A nanobody against the β-sheet face of an SRPBCC protein

An exposed β-sheet that mixes charged and greasy side chains poses an awkward problem: a binder must cover the nonpolar patches without stripping water from charges it cannot pair. Such a surface was the site here, on an SRPBCC domain-containing protein from Caulobacteraceae, and the binder was a 113-residue nanobody. All structures and outcomes were computed by a model, and none was tested experimentally.

Target sequence: MAFRVEYRIGIKATSDAIWEVLSDLEFWGTWNPIHPKASGKIGIGQPLALRETIPGLPERDFNATVVEWVPRQQLIWAEKRGFMSRSVRYFEIEELDPGSCIFAIGEIFEGALGEVEGKRTKRVRKAAFEQLAEALRAKVEA

Starting nanobody: EVQLVESGGGVVQPGGSLRLSCVASRINYDFEFMAWYRQTPGNQRDWLATIRLSGTAKYADSVKGRFTVSRDNAKNTVYLQMNSLRPEDTALYYCRDVVRNYWGQGTLVTVSS

The predicted pose of the binder on its target:
């Protein structure tokens, strides 16, 4: 079984506006509280380079591979964390009406060691996802 | 290891309907993101729809309103209901476990008069 952490928030913006901010990895450092650096090309199989800063966890740099993306709807990447430890991060945008969306950010931890890490860090990771989602909302609603 | 098996493909006239199934071979397997794709010869696979474990679904613009993805978690099965089929929907249809990147072998749909 896999372990999942997710946060969802309503954003009063179009899916295009949210996607424009979310997909611009080089500018994540201007708004994104948990990824002060991000780079790479959004395309299936393409590598991304990321820095992660989550209060309560060590800062780290890691590489991920884009496994799916759909403009205005989805960005999903996978990360091999180590032996029996893998995770998949996802960002989703659901447009309810013009100018009204639900944004979700989450992560799925797989592998025996990955699930243990996810469970142990659930609280701090959910708080970090909330901070990211709130910052994104503030950015696009301003 | 998980095996995904698609079924339900066949030949249908324009305007017709088909229901595809995708069965996963593993009990207690968490299929948080299951997706449908299609592929024509010489082209990359095109994303069609994704469904969450909860039943929430998203669709490509090209199939919105015509295709519906659903799931039966007790049976580890995902479905693609395809309505108002057009000749351009002719393709090999695949299901995928997005998290683990497992693909089925595909089921062929042919729409021709």

Residues are numbered sequentially along each chain, not by an antibody scheme. Each candidate was made from the best design so far, the parent, and compared with it.

In the starting model, the nanobody's CDR1 lay by target Arg4 and Ile108, CDR2 by Tyr90 and Glu92, and CDR3 by Arg86 and Glu110. Framework residues Tyr37 and Trp47 met the target's Glu68, Val70 and Gln73.

The first candidate carried p.Arg100Gly in CDR3, where the arginine packed against target Glu110 and formed a salt bridge with it. Computed binding fell sharply, and the parent was kept. No reliable binding geometry emerged. Glycine removes the charge and loosens the backbone, and either effect could have been responsible.

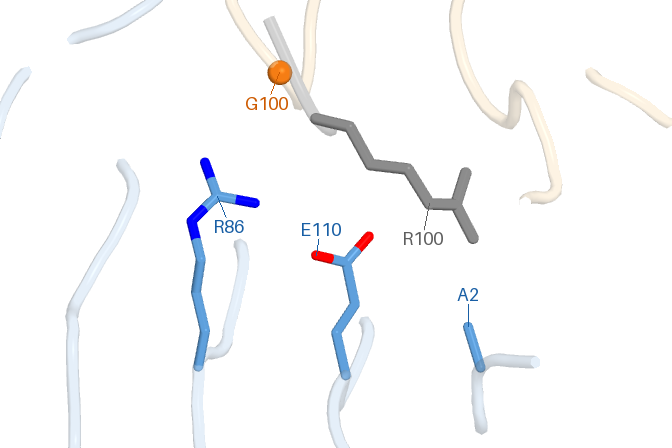
The p.Arg100Gly site with target Ala2, Arg86 and Glu110; in the close-ups the old side chain is gray, the new one orange and target residues blue. In every panel, a dashed line is a polar contact in that particular model; the discussion ignores those that don't recur across predictions.

The mutation p.Glu32Gln altered a CDR1 glutamate that rested on target Arg4 and Ile108 and paired with the arginine's charge. This candidate was expected to be a much weaker binder and was dropped. The model could not place it with confidence. Since glutamine has nearly the shape of glutamate, the missing negative charge was the likely cause.

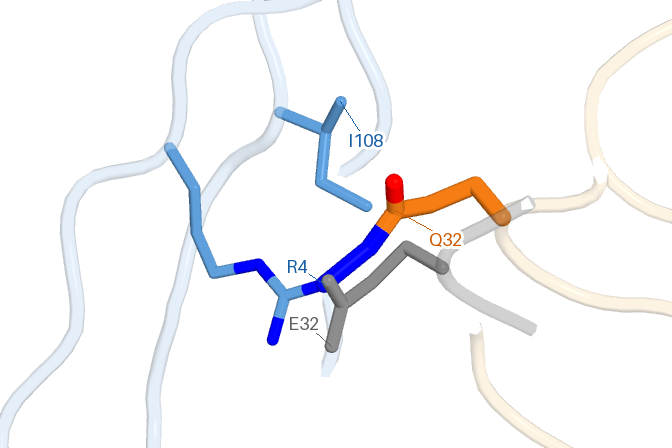
The p.Glu32Gln site with target Arg4 and Ile108.

Next, p.Glu32Asp + p.Thr56Ser shortened the same glutamate and trimmed a CDR2 threonine that only grazed target Glu94. Computed binding went up, and this became the parent. Asp32 kept the salt bridge to Arg4, while Ser56 had no lasting contact. Elsewhere, the binder's Asp30 also paired with Arg4, and its Lys58 settled against target Gln73. More negative charge around Arg4 may have helped, although the two mutations were not tested separately.

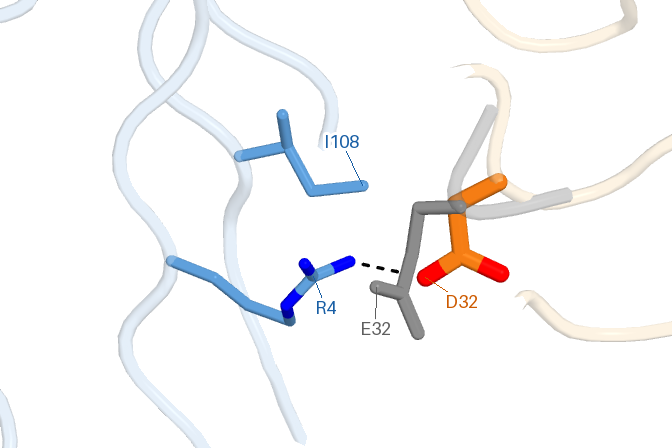
The p.Glu32Asp site with target Arg4 and Ile108.

The combination p.Asn28Leu + p.Asp32Tyr + p.Phe33Leu rewrote part of CDR1. Asn28 had brushed target Met1, Asp32 had paired with Arg4, and Phe33 had lain against Ile76, Tyr90, Glu92 and Ile108. Predicted binding dropped steeply, so none of the three was kept. The complex had no dependable structure. Losing the acid and the aromatic ring were both plausible causes, but their effects could not be separated.

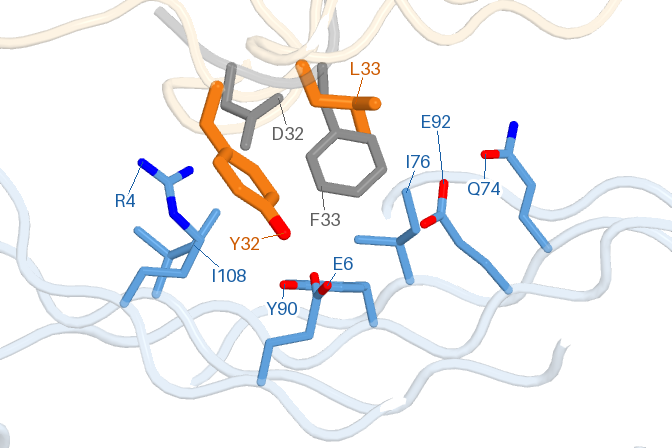
The p.Asp32Tyr and p.Phe33Leu sites, overlaid on the parent's pose, with target Arg4, Glu6, Gln74, Ile76, Tyr90, Glu92 and Ile108.

In CDR2, p.Lys58Leu replaced a lysine that lay along target Gln73 and Glu92 and hydrogen-bonded to the backbone of Ile93. The result was expected to be a stronger binder and took over as parent. Leu58 packed against Gln74, Glu92 and Glu94, and the binder's Asp61 formed a salt bridge with target Arg72. Polar side chains have nonpolar stems, and leucine probably covered these at a lower cost in desolvation and flexibility than lysine.

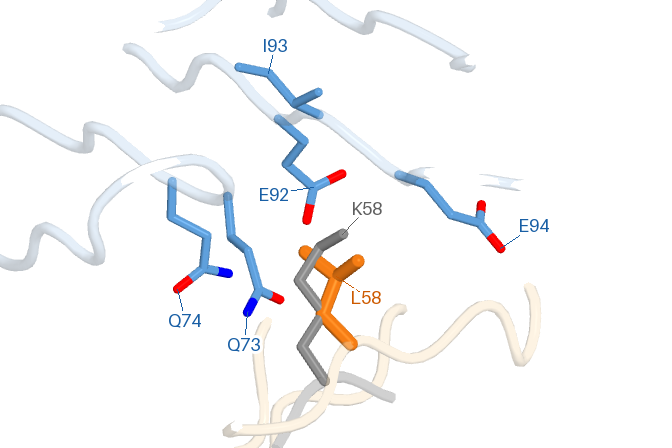
The p.Lys58Leu site with target Gln73, Gln74, Glu92, Ile93 and Glu94.

With p.Asp32Arg, the charge was reversed on a residue that touched target Arg4 and formed a salt bridge to it. Computed binding went far down, leaving the parent in place. No trustworthy arrangement of the chains was found. Repulsion between the two arginines, in place of an attraction, was a reasonable explanation.

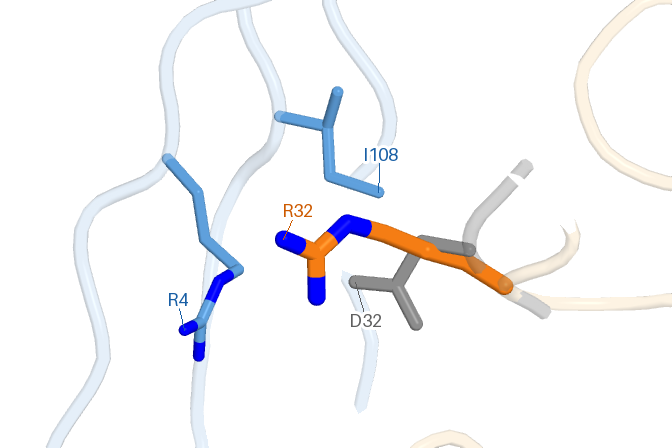
The p.Asp32Arg site with target Arg4 and Ile108.

Another candidate, p.Phe33His, changed the CDR1 ring that sat on target Ile76, Tyr90, Glu92 and Ile108. It was expected to bind much more weakly and was set aside. His33 still met Tyr90 and hydrogen-bonded to Glu92, but touched neither isoleucine. The binder's Arg52 also lost its packing and hydrogen bond with Tyr90, and Leu58 left Gln74. A new polar bond apparently could not make up for the lost hydrophobic contact.

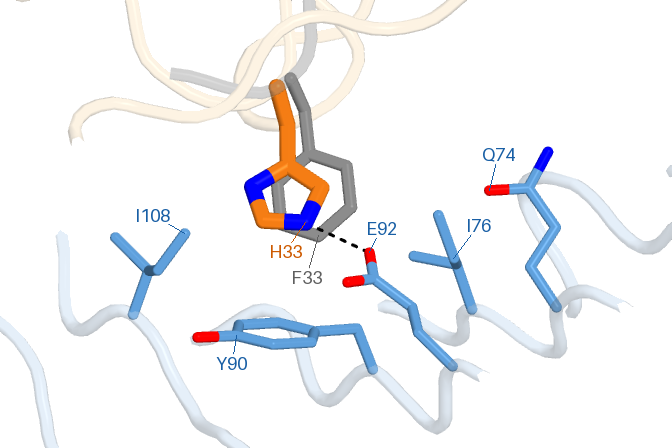
The p.Phe33His site with target Gln74, Ile76, Tyr90, Glu92 and Ile108.

The mutation p.Thr50Asn concerned a CDR2 threonine that scarcely reached target Gln74. Computed binding rose, and the mutation was carried forward. Asn50 hydrogen-bonded to Gln74, probably because its amide extends farther than the threonine hydroxyl. The binder's Trp47 now packed on Gln74, Val98 met Ile76, and Asp30 bonded to the backbone of Ala2. In exchange, Leu58 lost contact with Gln74 and Phe33 with Glu92.

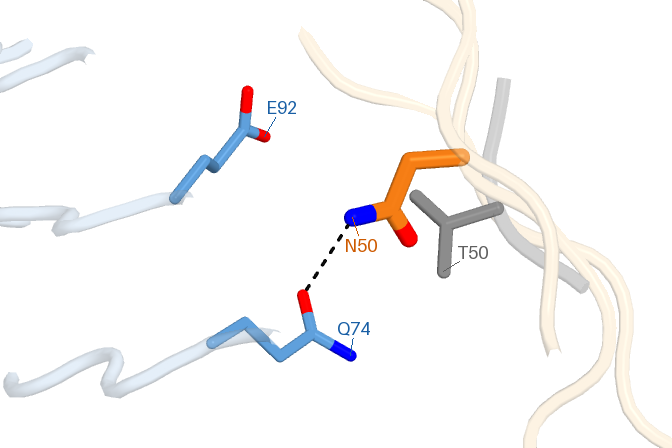
The p.Thr50Asn site with target Gln74 and Glu92.

In p.Phe33Ser, a small hydroxyl side chain replaced the ring, which by then rested on target Ile76, Tyr90 and Ile108. A large fall in computed binding followed, and the parent stayed. Ser33 made no persistent contact, and the nanobody docked differently, suggesting that the ring had helped set its orientation.

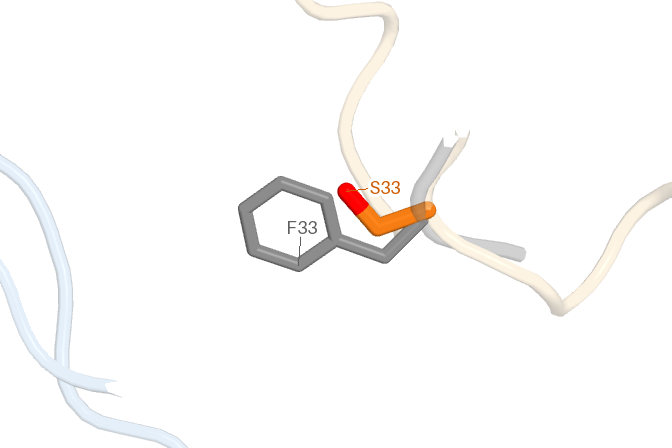
The p.Phe33Ser site, with the parent overlaid on the candidate's pose and no target residue near enough to draw.

The pair p.Asp32Gly + p.Tyr59Trp removed the aspartate paired with target Arg4 and enlarged a CDR2 residue whose backbone hydrogen-bonded to Gln73. This was expected to be a far weaker binder and was discarded. Neither new residue held a contact, and the nanobody shifted. Its Asn50 bonded to target Glu68 in place of Tyr37, Arg52 reached Gln73, and Asp30 left Met1 and Ala2. Loss of the acid would fit earlier results, though tryptophan may have contributed.

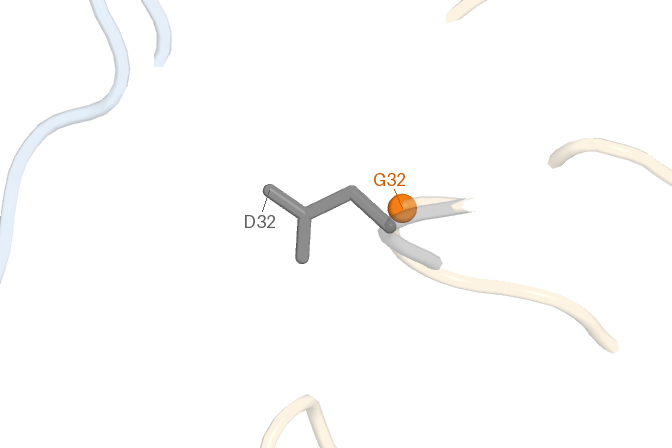
The p.Asp32Gly site, with the parent overlaid on the candidate's pose and no target residue near enough to draw.

A single mutation, p.Asp32Phe, exchanged that partner of target Arg4 for an aromatic ring. Computed binding decreased greatly, and the aspartate was retained. Phe32 did pack against Ala2, Arg4 and Ile108, but the nanobody moved, with Tyr37 no longer packing on Glu68 and Trp47 leaving Gln73 and Gln74. Local packing seemed a poor substitute for the charge pair, especially when it disturbed distant framework contacts.

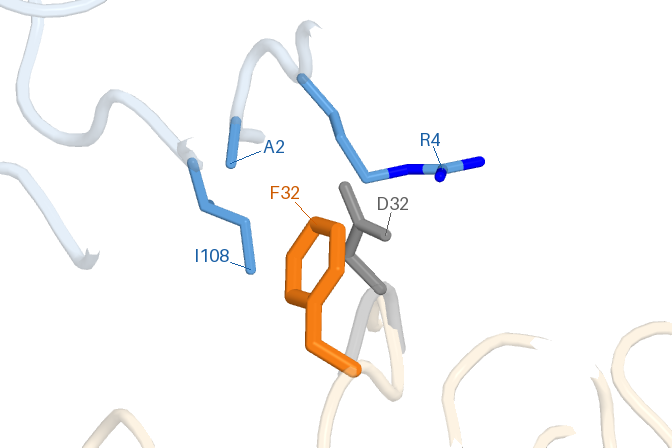
The p.Asp32Phe site with target Ala2, Arg4 and Ile108.

The mutation p.Ala57Thr fell on a CDR2 alanine with no regular contact with the target. Predicted binding went up, giving a new parent. Thr57 only skimmed target Glu94, so the contacts did not explain the gain.

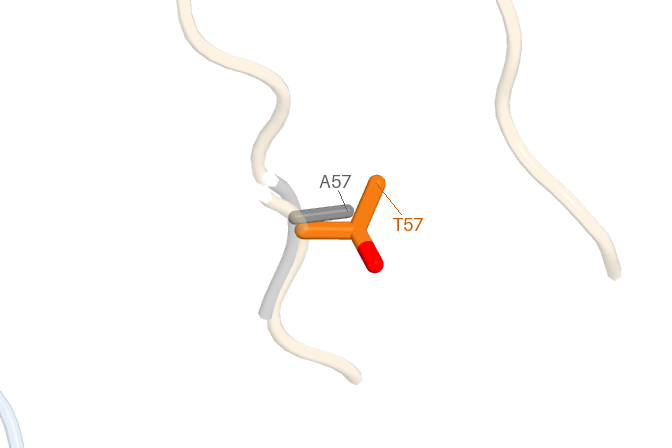
The p.Ala57Thr site, with no target residue near enough to draw.

With p.Phe33Gly, the side chain covering target Ile76, Tyr90 and Ile108 was removed altogether. The candidate was expected to be a much weaker binder and was not pursued. Gly33 had no stable contact and the nanobody slid, separating Tyr37 from target Glu68 and Trp47 from Val70. Arg52 found backbone partners at Gln73 and Ile93, but these apparently could not replace the ring's packing.

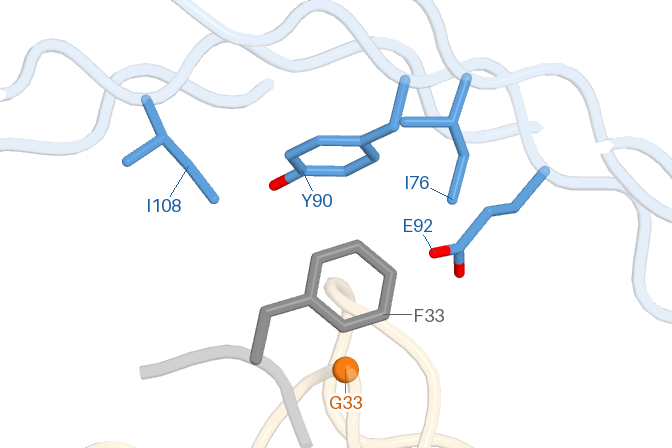
The p.Phe33Gly site with target Ile76, Tyr90, Glu92 and Ile108.

The combination p.Asp30Ile + p.Leu53Asp + p.Tyr59His spanned CDR1 and CDR2. Asp30 had packed on target Met1, Leu53 had lightly touched Arg4, and the Tyr59 backbone had bonded to Gln73. Computed binding went up, and all three were adopted. Ile30 and His59 preserved their predecessors' contacts, and the binder's Asp61 added a backbone hydrogen bond to Gln73. Asp53 formed a salt bridge with Arg4, while Asp32 gave up its own and packed on Ala2. Arg4 thus still had an acidic partner, now from another loop, but no single mutation could be credited.

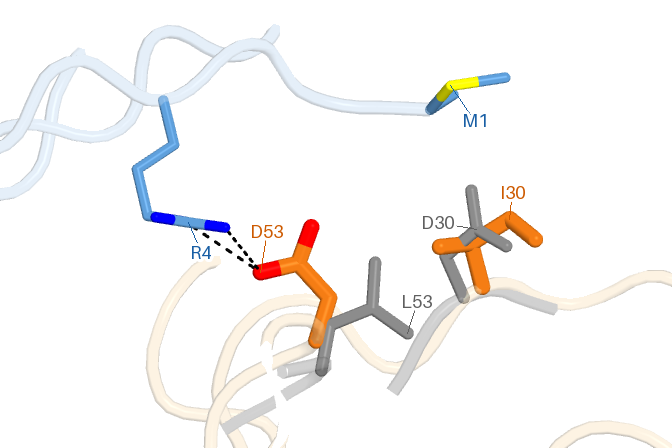
The p.Asp30Ile and p.Leu53Asp sites with target Met1 and Arg4.

The mutation p.Asp32Glu restored the original residue at a position that now rested on target Ala2. Computed binding was essentially unchanged, and the parent was kept. Glu32 packed on Ala2 and hydrogen-bonded to its backbone. With Asp53 serving Arg4, the length of this acid seemed to matter little.

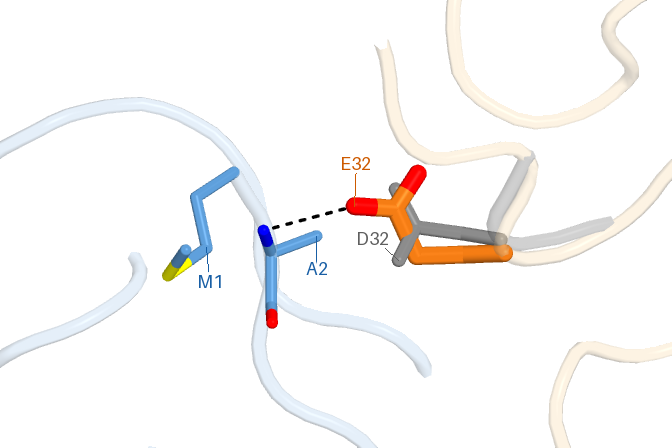
The p.Asp32Glu site with target Met1 and Ala2.

The best design carried p.Asp30Ile + p.Glu32Asp + p.Thr50Asn + p.Leu53Asp + p.Thr56Ser + p.Ala57Thr + p.Lys58Leu + p.Tyr59His. It was expected to be a much stronger binder than the starting nanobody, and its interface was modelled with confidence.

Final nanobody: EVQLVESGGGVVQPGGSLRLSCVASRINYIFDFMAWYRQTPGNQRDWLANIRDSGSTLHADSVKGRFTVSRDNAKNTVYLQMNSLRPEDTALYYCRDVVRNYWGQGTLVTVSS

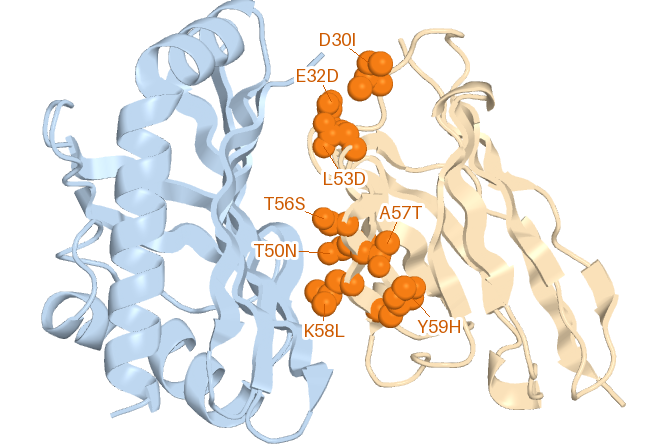
The whole final complex, with the target pale blue, the nanobody pale orange and side chains that differ from the start as orange spheres.

For this target, the predictions favored a hydrophobic anchor flanked by matched charges. The anchor was the binder's Phe33, covering target Ile76, Tyr90 and Ile108; histidine, serine and glycine each greatly lowered computed binding. Target Arg4 called for a carboxylate, supplied from binder position 32 or 53, and Glu110 was served by Arg100. Neutral, aromatic or positive replacements at 32 fared badly, although all were tried before Asp53 was present.

Around this core, the predictions preferred an amide at binder position 50 to bond with target Gln74, leucine at 58 to lie across polar side chains and, for unclear reasons, threonine at 57. The final model also relied on binder residues that were never varied: Arg52 paired with Glu6 and Glu92 despite nearby target arginines, Tyr37 bonded to Glu68, Trp47 covered Val70, and Val99 met Ile108. The changes to avoid were those that shrank the anchor or made it polar, took away the partner of Arg4 or Glu110, or bought a local contact by displacing the rest of the nanobody.